The target was a Beta-Ig-H3/fasciclin protein from Ktedonobacter, and the sequence used here may be one domain of it.

Target sequence: MFTPFHTKREKLMERIIDILEERSYPYTFHDLDALVRAVGLEYLLQEDTQITLFAPHDQVLNELKDVNEFDLLRHLSKLKYLLDYHIVPERISLADLRREAEQSHSTTIQLQTSTGRLLTIDMRNPMRVGGVPVLEADLFASNGVIHTLDGLLMPPDLDLKEFLQPGGQHRASVYNPDELMRYEAQGPGA

The binder was a minibinder of 64 residues, and this was the starting design.

Starting binder sequence: MTEDERVMRAAIEIFQQILGDKNFRVSPEDEEVLRKLEARKGGNPDIGSAYITLRNLFSYLKRR

Folding the sequences together gives this model.
């Protein structure tokens, strides 16, 4: 048993969900914290499996509430799908991204998100994820890493504008039927 | 307007208030909307989704 009175340093690493709840500067994630809990995804951010979360900060999400959030409650599966697009099921630091770009002699890297869809990382300055600037990288947690985004990642097959305010009409489905079957057919493993 | 539509509009308004107010507190009126969602969830999938979402949020907000 080495240095028994220094074990508290080993508990400085918070989980991803704790960072979303507690971080106060320079960017906060209260709305994202609420959304992941609303759809029941907080367990992914608490478990010991290593993930990467591309996290829109609160100012980004405030801009959506007047346009798109009106219909999100009616389509829980779409909200969950949108949030899953921000998750990569492995820990990928900025150093990992740079190493991959150097090894491939490419300015772009593709990552597979929890949706199964690809997300393109542009390593040129400024770094962009799905076209969205990264504001702060490498918020390390015990169960992964957070990269703060200056925008919301939109899966190519999701259009939130189709869920317009009163007077608008909902189409029978805006989801790709093949995606819905894959996404919902067998639960997380399908 | 149907009762399902009234309950859903009330639920949507609560959801928007939660995302717009970091200090939102669940009121007795909000609890009544959740109870109405629960009572009607078996007949309407949209109400079922709304019920699960607000139940999860209310549980979190009461703990916060």
């Amino acid at each position: 048993m080495f240095t028994p009175f220094h074990t508290k340093r080993e508990k400085l690493m918070e989980r991803i969900i704790d960072i979303l709840e507690e971080r106060s500067y320079p960017y906060t994630f209260h709305d994202l914290d609420a959304l992941v809990r609303a759809v029941g995804l907080e367990y992914l951010l608490q478990e010991d499996t290593q993930i990467t979360l591309f996290a829109p900060h609160d100012q980004v999400l405030n801009e959506l509430k007047d346009v798109n959030e009106f219909d999100l409650l009616r389509h829980l599966s779409k909200l969950k799908y949108l949030l899953d697009y921000h998750i990569v099921p492995e820990r990928i630091s900025l150093a990992d991204l740079r190493r991959e770009a150097e090894q491939s002699h490419s300015t772009t890297i593709q990552l597979q998100t929890s949706t199964g869809r690809l997300l393109t990382i542009d390593m040129r300055n400024p770094m962009r994820v799905g076209g969205v600037p990264v504001l702060e990288a490498d918020l390390f947690a015990s169960n992964g890493v957070i990269h703060t985004l200056d925008g919301l990642l939109m899966p190519p097959d999701l259009d939130l504008k189709e869920f317009l305010q009163p007077g608008g009409q909902h189409r029978a489905s805006v989801y790709n039927p093949d995606e819905l079957m894959r996404y919902e057919a067998q639960g997380p493993g399908a | 307007m149907t009762e399902d539509e009234r309950v859903m509009r009330a639920a949507i308004e609560i959801f928007q208030q939660i995302l717009g107010d970091k200090n939102f507190r669940v009121s007795p009126e909000d609890e009544e909307v959740l109870r109405k969602l629960e009572a009607r969830k078996g007949g309407n999938p949209d109400i079922g989704s709304a019920y699960i979402t607000l139940r999860n949020l209310f549980s979190y907000l009461k703990r916060r």

Everything said here about structure and binding is a computed prediction from a structural model: likely, but not verified by any measurement.

The first candidate carried p.Leu57Lys. Leu57 sat on the binder's third helix, where its nonpolar side chain packed against two small target residues, Ala34 and Ala38. The substitution put a long, positively charged side chain in its place. It was predicted to weaken binding, so the starting design remained the current lead. The model could not settle on a trustworthy placement for the lysine, and neither alanine contact could be counted on any longer. The likely reason is that a charged group gains little beside two alanines, which offer it no partner.

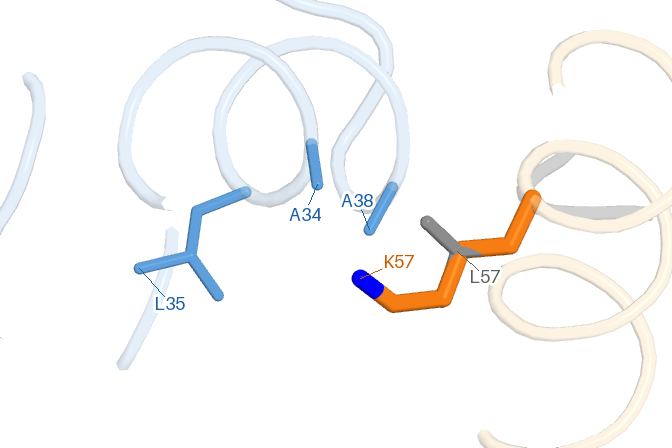
Close-up of p.Leu57Lys, the variant laid onto the earlier design's pose, with the old side chain in gray, the new one in orange and target residues Ala34, Leu35 and Ala38 in blue. The close-ups each come from a single predicted structure, whose polar contacts are dashed; the text follows the consensus of the predictions, so the two can differ.

The second candidate returned to the same position with p.Leu57Ile. The leucine being replaced still packed on the target's Ala34 and Ala38, and isoleucine is just as nonpolar and about the same size, with its branch placed differently. Binding was predicted to stay about the same, and the current lead was kept. The isoleucine held its packing on Ala38 but no longer on Ala34, while the binder's Ser49 gained a hydrogen bond to the backbone of the target's Arg74. Perhaps the new bond made up for the lost contact. The near-even result also suggests that this spot accepts a different nonpolar shape of similar bulk.

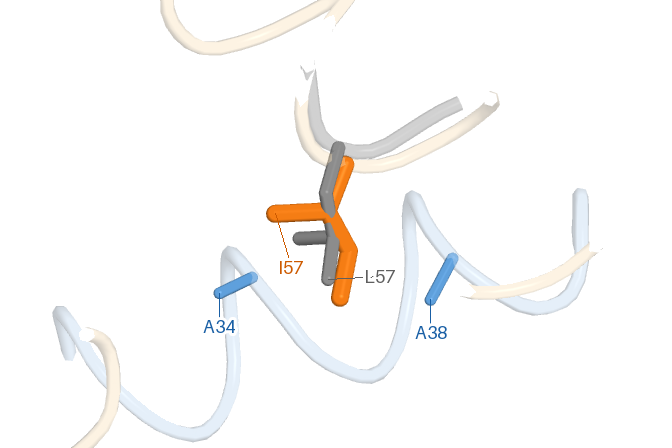
Close-up of p.Leu57Ile, with target residues Ala34 and Ala38.

Next came p.Ile52Val. Ile52 also lay on the third helix, packed on the target's Leu76, one greasy side chain against another. Valine keeps that character but is one carbon smaller. No clear change in binding was predicted, and the current lead stayed in place. The valine still packed on Leu76, although the binder's predicted pose shifted somewhat. The simplest inference is that Leu76 mainly needs a nonpolar neighbor, and that losing one carbon here costs little.

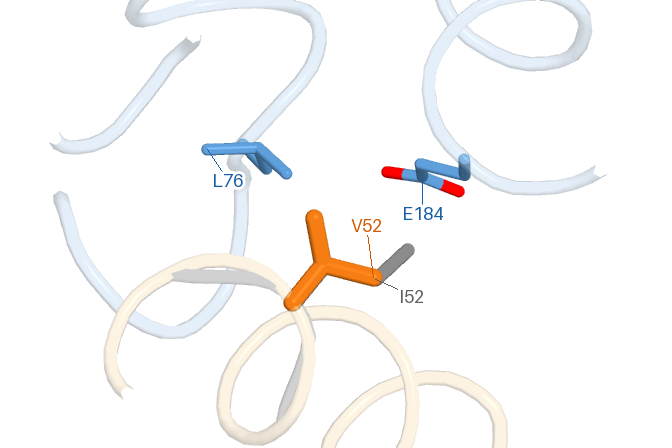
Close-up of p.Ile52Val, the old binder laid onto the new pose, with target residues Leu76 and Glu184.

The same one-carbon trim was then tried at position 57, as p.Leu57Val. The starting contacts were again those of Leu57 with the target's Ala34 and Ala38. This candidate was predicted to weaken binding, and the lead did not change. Valine had no reliably modelled placement, so no contact could be credited to it. Since isoleucine, also nonpolar, had held its ground here, the likely problem is size: valine may be too small to fill the space beside the alanines.

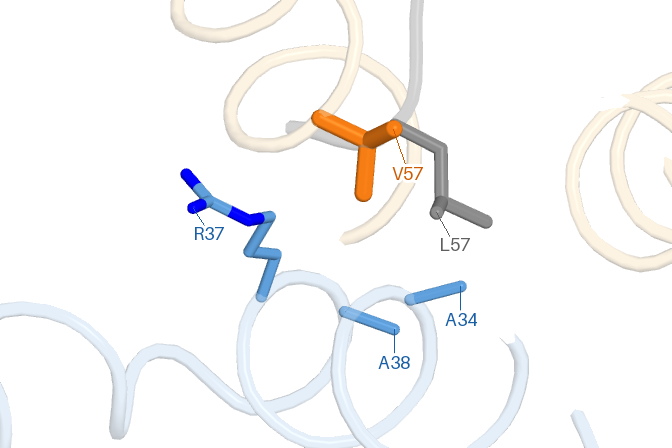
Close-up of p.Leu57Val, with target residues Ala34, Arg37 and Ala38.

Attention moved to the first helix with p.Ile12Lys. Ile12 made only marginal contact with the target's Phe70, Leu73 and Arg74, so a nonpolar side chain was doing little visible work there. The substitution was predicted to strengthen binding, and this candidate became the current lead. The new lysine formed a hydrogen bond with the target's Asn68. There were losses too: the binder's Met8 no longer packed on Arg74, and Tyr60 gave up its hydrogen bond to Asp33. On balance, a side chain able to pair with polar Asn68 probably served this edge of the interface better than a poorly engaged isoleucine.

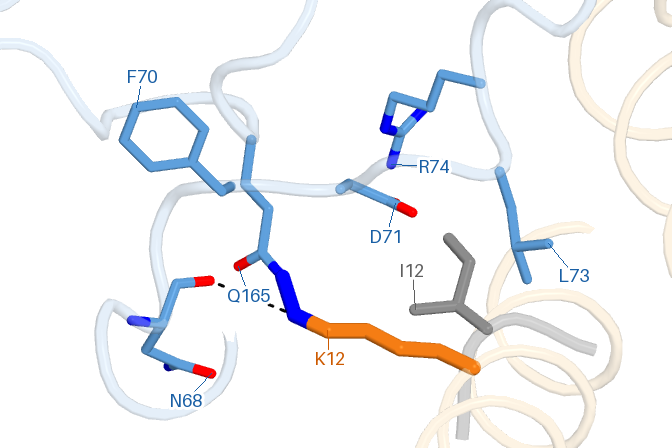
Close-up of p.Ile12Lys, with target residues Asn68, Phe70, Asp71, Leu73, Arg74 and Gln165.

With Lys12 in place, the following candidate was p.Ala11Tyr, one residue earlier on the same helix. Ala11 had only a slight contact with the target's Leu73. Tyrosine offered a large aromatic ring and a hydroxyl group where there had been a single methyl. It was predicted to weaken binding, and the Lys12 design stayed in the lead. The model gave no dependable position for the tyrosine. Its bulk is the likeliest cause, since a residue so close to the target may have little room to grow.

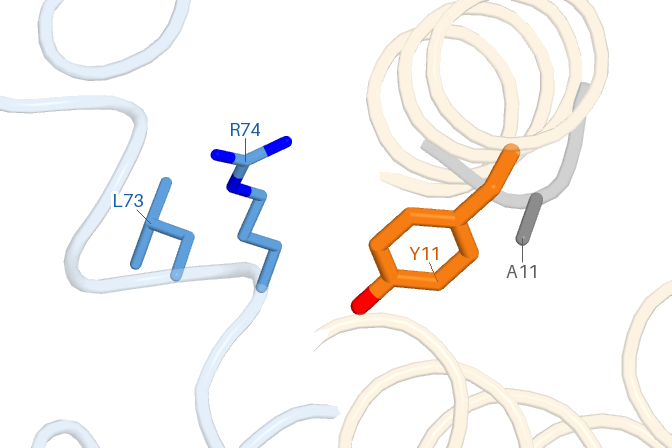
Close-up of p.Ala11Tyr, with target residues Leu73 and Arg74.

Two substitutions then came together, p.Leu19Arg/p.Ser49Ala. Leu19, on the first helix, packed on the target's Asp31 and Leu35. Ser49, on the third, made hydrogen bonds to the backbone of Leu73 and Leu76 and packed on Arg74. One change brought in a long positive charge; the other removed a hydroxyl. The pair was predicted to weaken binding, and the lead was unchanged. Neither new side chain was placed reliably. Arginine gives up leucine's nonpolar character, and alanine cannot make serine's side-chain hydrogen bonds, so either could have contributed, but this candidate cannot say which mattered more.

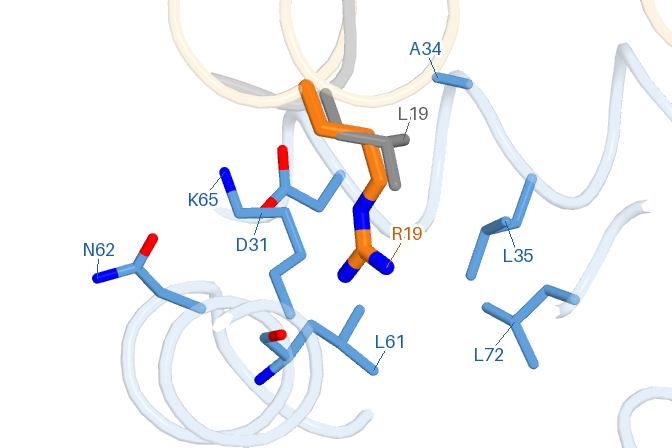
Close-up of p.Leu19Arg, the variant laid onto the earlier design's pose, with target residues Asp31, Ala34, Leu35, Leu61, Asn62, Lys65 and Leu72.

Another pair followed near the start of the third helix, p.Asp46Tyr/p.Gly48Ala. Asp46 packed on the target's Arg74 and formed a salt bridge with it, a natural match of opposite charges. Gly48 had no steady contact with the target. The combination was predicted to strengthen binding and became the current lead, now carrying Lys12, Tyr46 and Ala48. Tyr46 kept the packing on Arg74 without the salt bridge, while Ala48 still touched nothing steadily. An aromatic ring can pack well against arginine, which may have offset the lost charge pair. Alanine also suits a helix better than glycine does, so the gain cannot be assigned to either change alone.

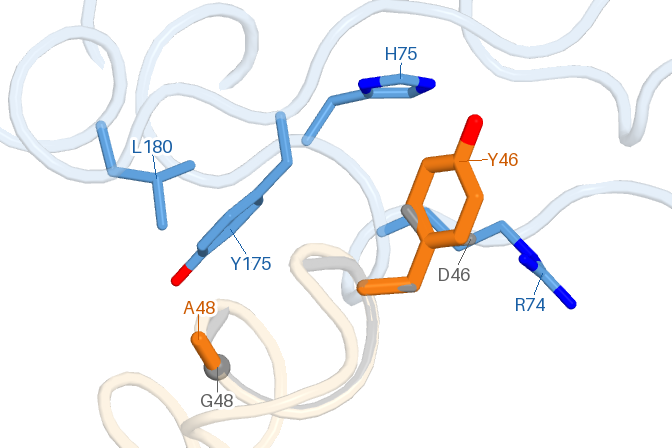
Close-up of p.Asp46Tyr/p.Gly48Ala, the old binder laid onto the new pose, with target residues Arg74, His75, Tyr175 and Leu180.

Ser49 came up again in p.Ser49Trp, this time on its own. In the lead, the serine's side chain made hydrogen bonds to the backbone of the target's Leu73 and Leu76. Tryptophan replaced that small hydroxyl with the largest of the natural side chains. The substitution was predicted to weaken binding greatly, and the lead held. No confident placement emerged for the tryptophan, and the serine's hydrogen bonds went with the serine. A bulky ring system in a place that had held a small polar group is the probable difficulty.

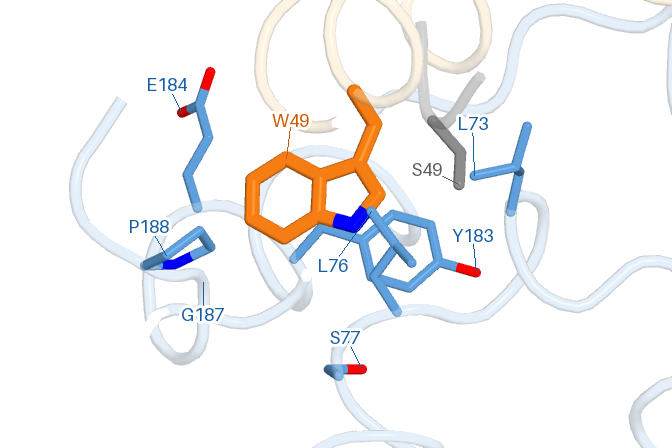
Close-up of p.Ser49Trp, with target residues Leu73, Leu76, Ser77, Tyr183, Glu184, Gly187 and Pro188.

The next candidate, p.Leu57Trp, tested the large end of the size range at position 57. Leu57 was still packed on the target's Ala34 and Ala38. Binding was predicted to weaken by a wide margin, and the lead was retained. The tryptophan could not be placed with any confidence. It is largely nonpolar, so polarity is an unlikely culprit; more probably it was too big for the space that leucine and isoleucine could occupy.

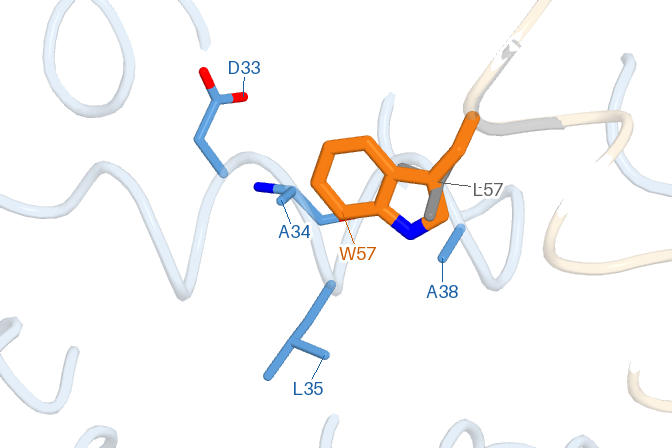
Close-up of p.Leu57Trp, the variant laid onto the earlier design's pose, with target residues Asp33, Ala34, Leu35 and Ala38.

Then came p.Ala50Lys, on the face of the third helix that met the target's Leu73. Ala50 packed directly on that leucine. Lysine is much longer and carries a positive charge. A large predicted weakening of binding followed, and the current lead was not replaced. The model found no trustworthy position for the lysine. A long charged chain is a poor substitute for a methyl group resting against leucine, and that mismatch is the likely reason.

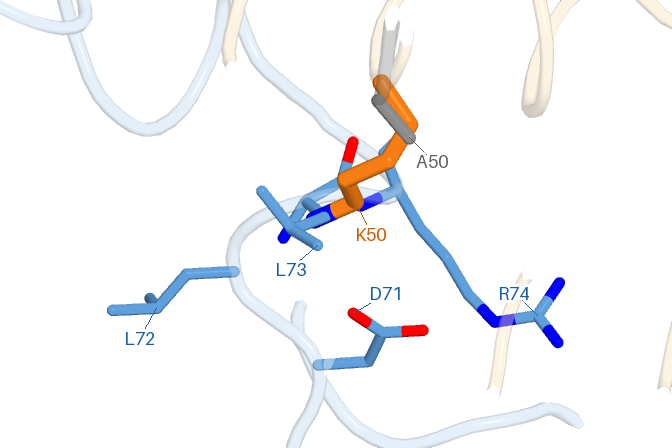
Close-up of p.Ala50Lys, the variant laid onto the earlier design's pose, with target residues Asp71, Leu72, Leu73 and Arg74.

On the first helix, p.Leu19Phe exchanged one nonpolar side chain for a larger, aromatic one. In the lead, Leu19 packed on the target's Asp31, Leu35 and Lys65. The candidate was predicted to bind far more weakly, and the lead stayed as it was. Phenylalanine kept its packing on Asp31 and Leu35 but lost Lys65. That one missing contact does not account for so large a drop. The ring's extra bulk may have strained the fit, but the contacts alone do not show it.

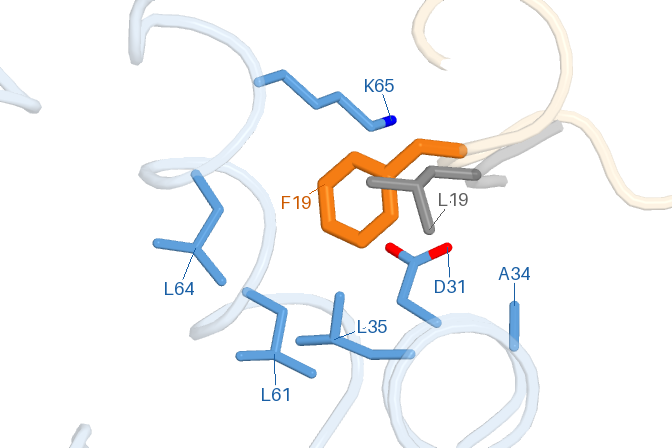
Close-up of p.Leu19Phe, with target residues Asp31, Ala34, Leu35, Leu61, Leu64 and Lys65.

Back on the third helix, the substitution was p.Thr53Gln. Thr53 packed on the target's Leu73. Glutamine is longer and ends in an amide, which can both donate and accept hydrogen bonds. It was predicted to strengthen binding greatly, and this candidate became the current lead, adding Gln53 to Lys12, Tyr46 and Ala48. Gln53 packed on Ala38, Leu73 and Leu76, and its side chain made hydrogen bonds to the backbone of Leu72 and Leu73. Ser49 also gained hydrogen bonds to the backbone of Arg74 and His75. Against that, Phe15 lost its packing on Leu72, and Leu19 lost its packing on Asp31 and Leu35. The likely advantage of glutamine is that it combines reach with a polar end that can satisfy exposed backbone groups.

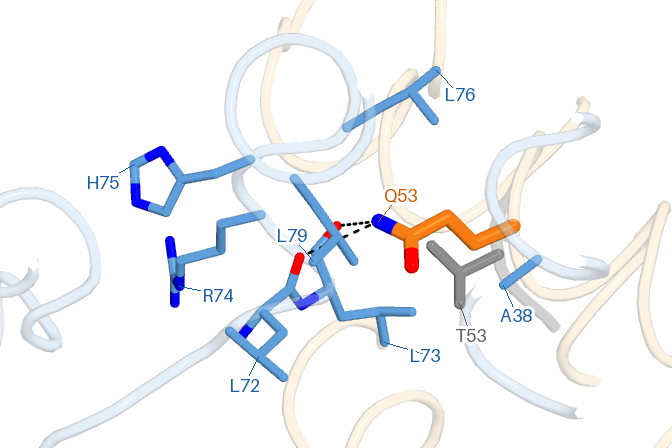
Close-up of p.Thr53Gln, with target residues Ala38, Leu72, Leu73, Arg74, His75, Leu76 and Leu79.

The following candidate carried p.Met8Lys, near the start of the first helix. Met8 packed its flexible, nonpolar side chain on the target's Arg74. Lysine is similar in length but positively charged. The predicted effect was a severe weakening of binding, and the Gln53 design kept the lead. The lysine had no reliable placement in the model. Putting one positive charge close to another, on Arg74, is the plainest explanation.

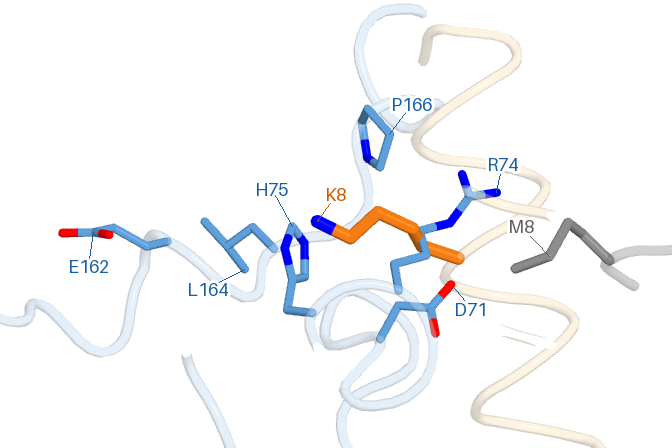
Close-up of p.Met8Lys, the variant laid onto the earlier design's pose, with target residues Asp71, Arg74, His75, Glu162, Leu164 and Pro166.

At the far end of that helix, p.Gly20Arg replaced the smallest residue with one of the longest. Gly20 came only marginally into contact with the target's Lys65. Binding was predicted to weaken sharply, and the lead remained. The arginine's position could not be modelled with confidence. As with Met8, a new positive charge beside a positive target residue, here Lys65, was probably unwelcome.

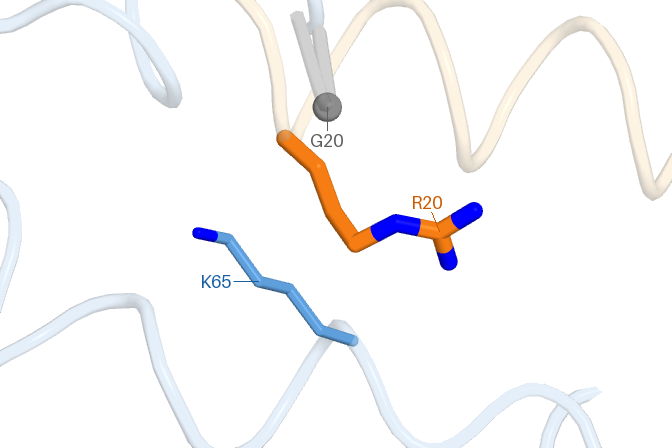
Close-up of p.Gly20Arg, with target residue Lys65.

The last candidate joined p.Phe15Ser/p.Tyr60Glu. Phe15, on the first helix, packed on the target's Leu73. Tyr60, near the end of the third, made a hydrogen bond to Glu21 and packed on Arg37. The pair was predicted to weaken binding greatly, and it was not carried forward. Neither replacement settled into a dependable position. Serine gives up the aromatic surface that met Leu73, and glutamate brings a negative charge toward the negative Glu21, though Arg37 might have welcomed it. Since the two were never separated, the loss belongs to the pair.

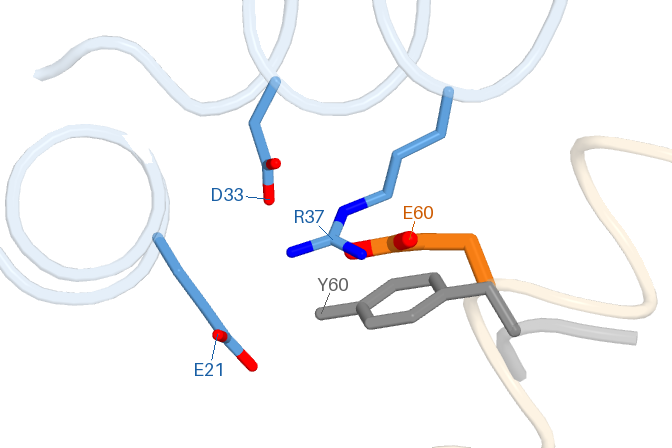
Close-up of p.Tyr60Glu, the variant laid onto the earlier design's pose, with target residues Glu21, Asp33 and Arg37.

The best design overall was therefore the one carrying p.Ile12Lys/p.Asp46Tyr/p.Gly48Ala/p.Thr53Gln. It was predicted to bind far more strongly than the starting design, and its interface was modelled with confidence.

Final binder sequence: MTEDERVMRAAKEIFQQILGDKNFRVSPEDEEVLRKLEARKGGNPYIASAYIQLRNLFSYLKRR

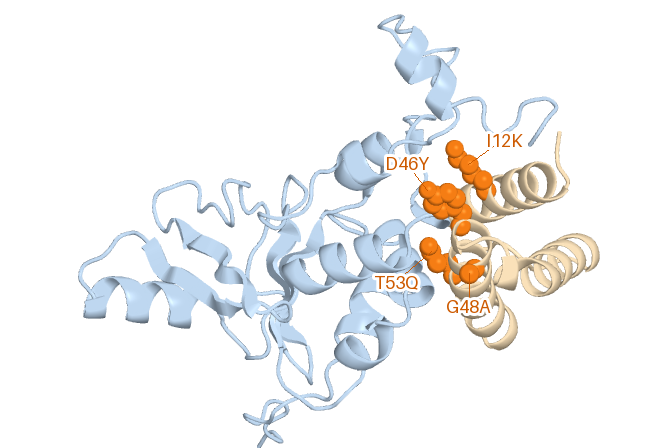
The whole final complex, with the target in pale blue, the binder in pale orange and the side chains that differ from the start shown as orange spheres.

Taken together, the predictions favored a binder that set its third helix against the target's stretch from Leu72 to Leu76 and against Ala34 and Ala38, with the first helix adding support. At position 57 they favored a nonpolar side chain of leucine's or isoleucine's size; valine, tryptophan and lysine all did worse. Position 52 needed a nonpolar residue for Leu76, and isoleucine and valine served about equally. At position 50, small alanine suited Leu73 and lysine did not.

Polar side chains were favored where they could reach hydrogen-bonding partners. Gln53 was the clearest case, bonding to the backbone of Leu72 and Leu73, and Lys12 found a partner around Asn68. Ser49 looked best left small and able to hydrogen bond: tryptophan was strongly disfavored, while alanine was tested only alongside another change. Tyr46 packed on Arg74 in a favorable pair, though its share of that gain is unknown.

On the first helix, the predictions favored methionine at position 8, leucine at 19, and small residues at 11 and 20. They warned against new positive charges near Arg74 and Lys65, and against large side chains in tight places. Phe15 and Tyr60 also seemed worth keeping, with less certainty, because they were only changed together.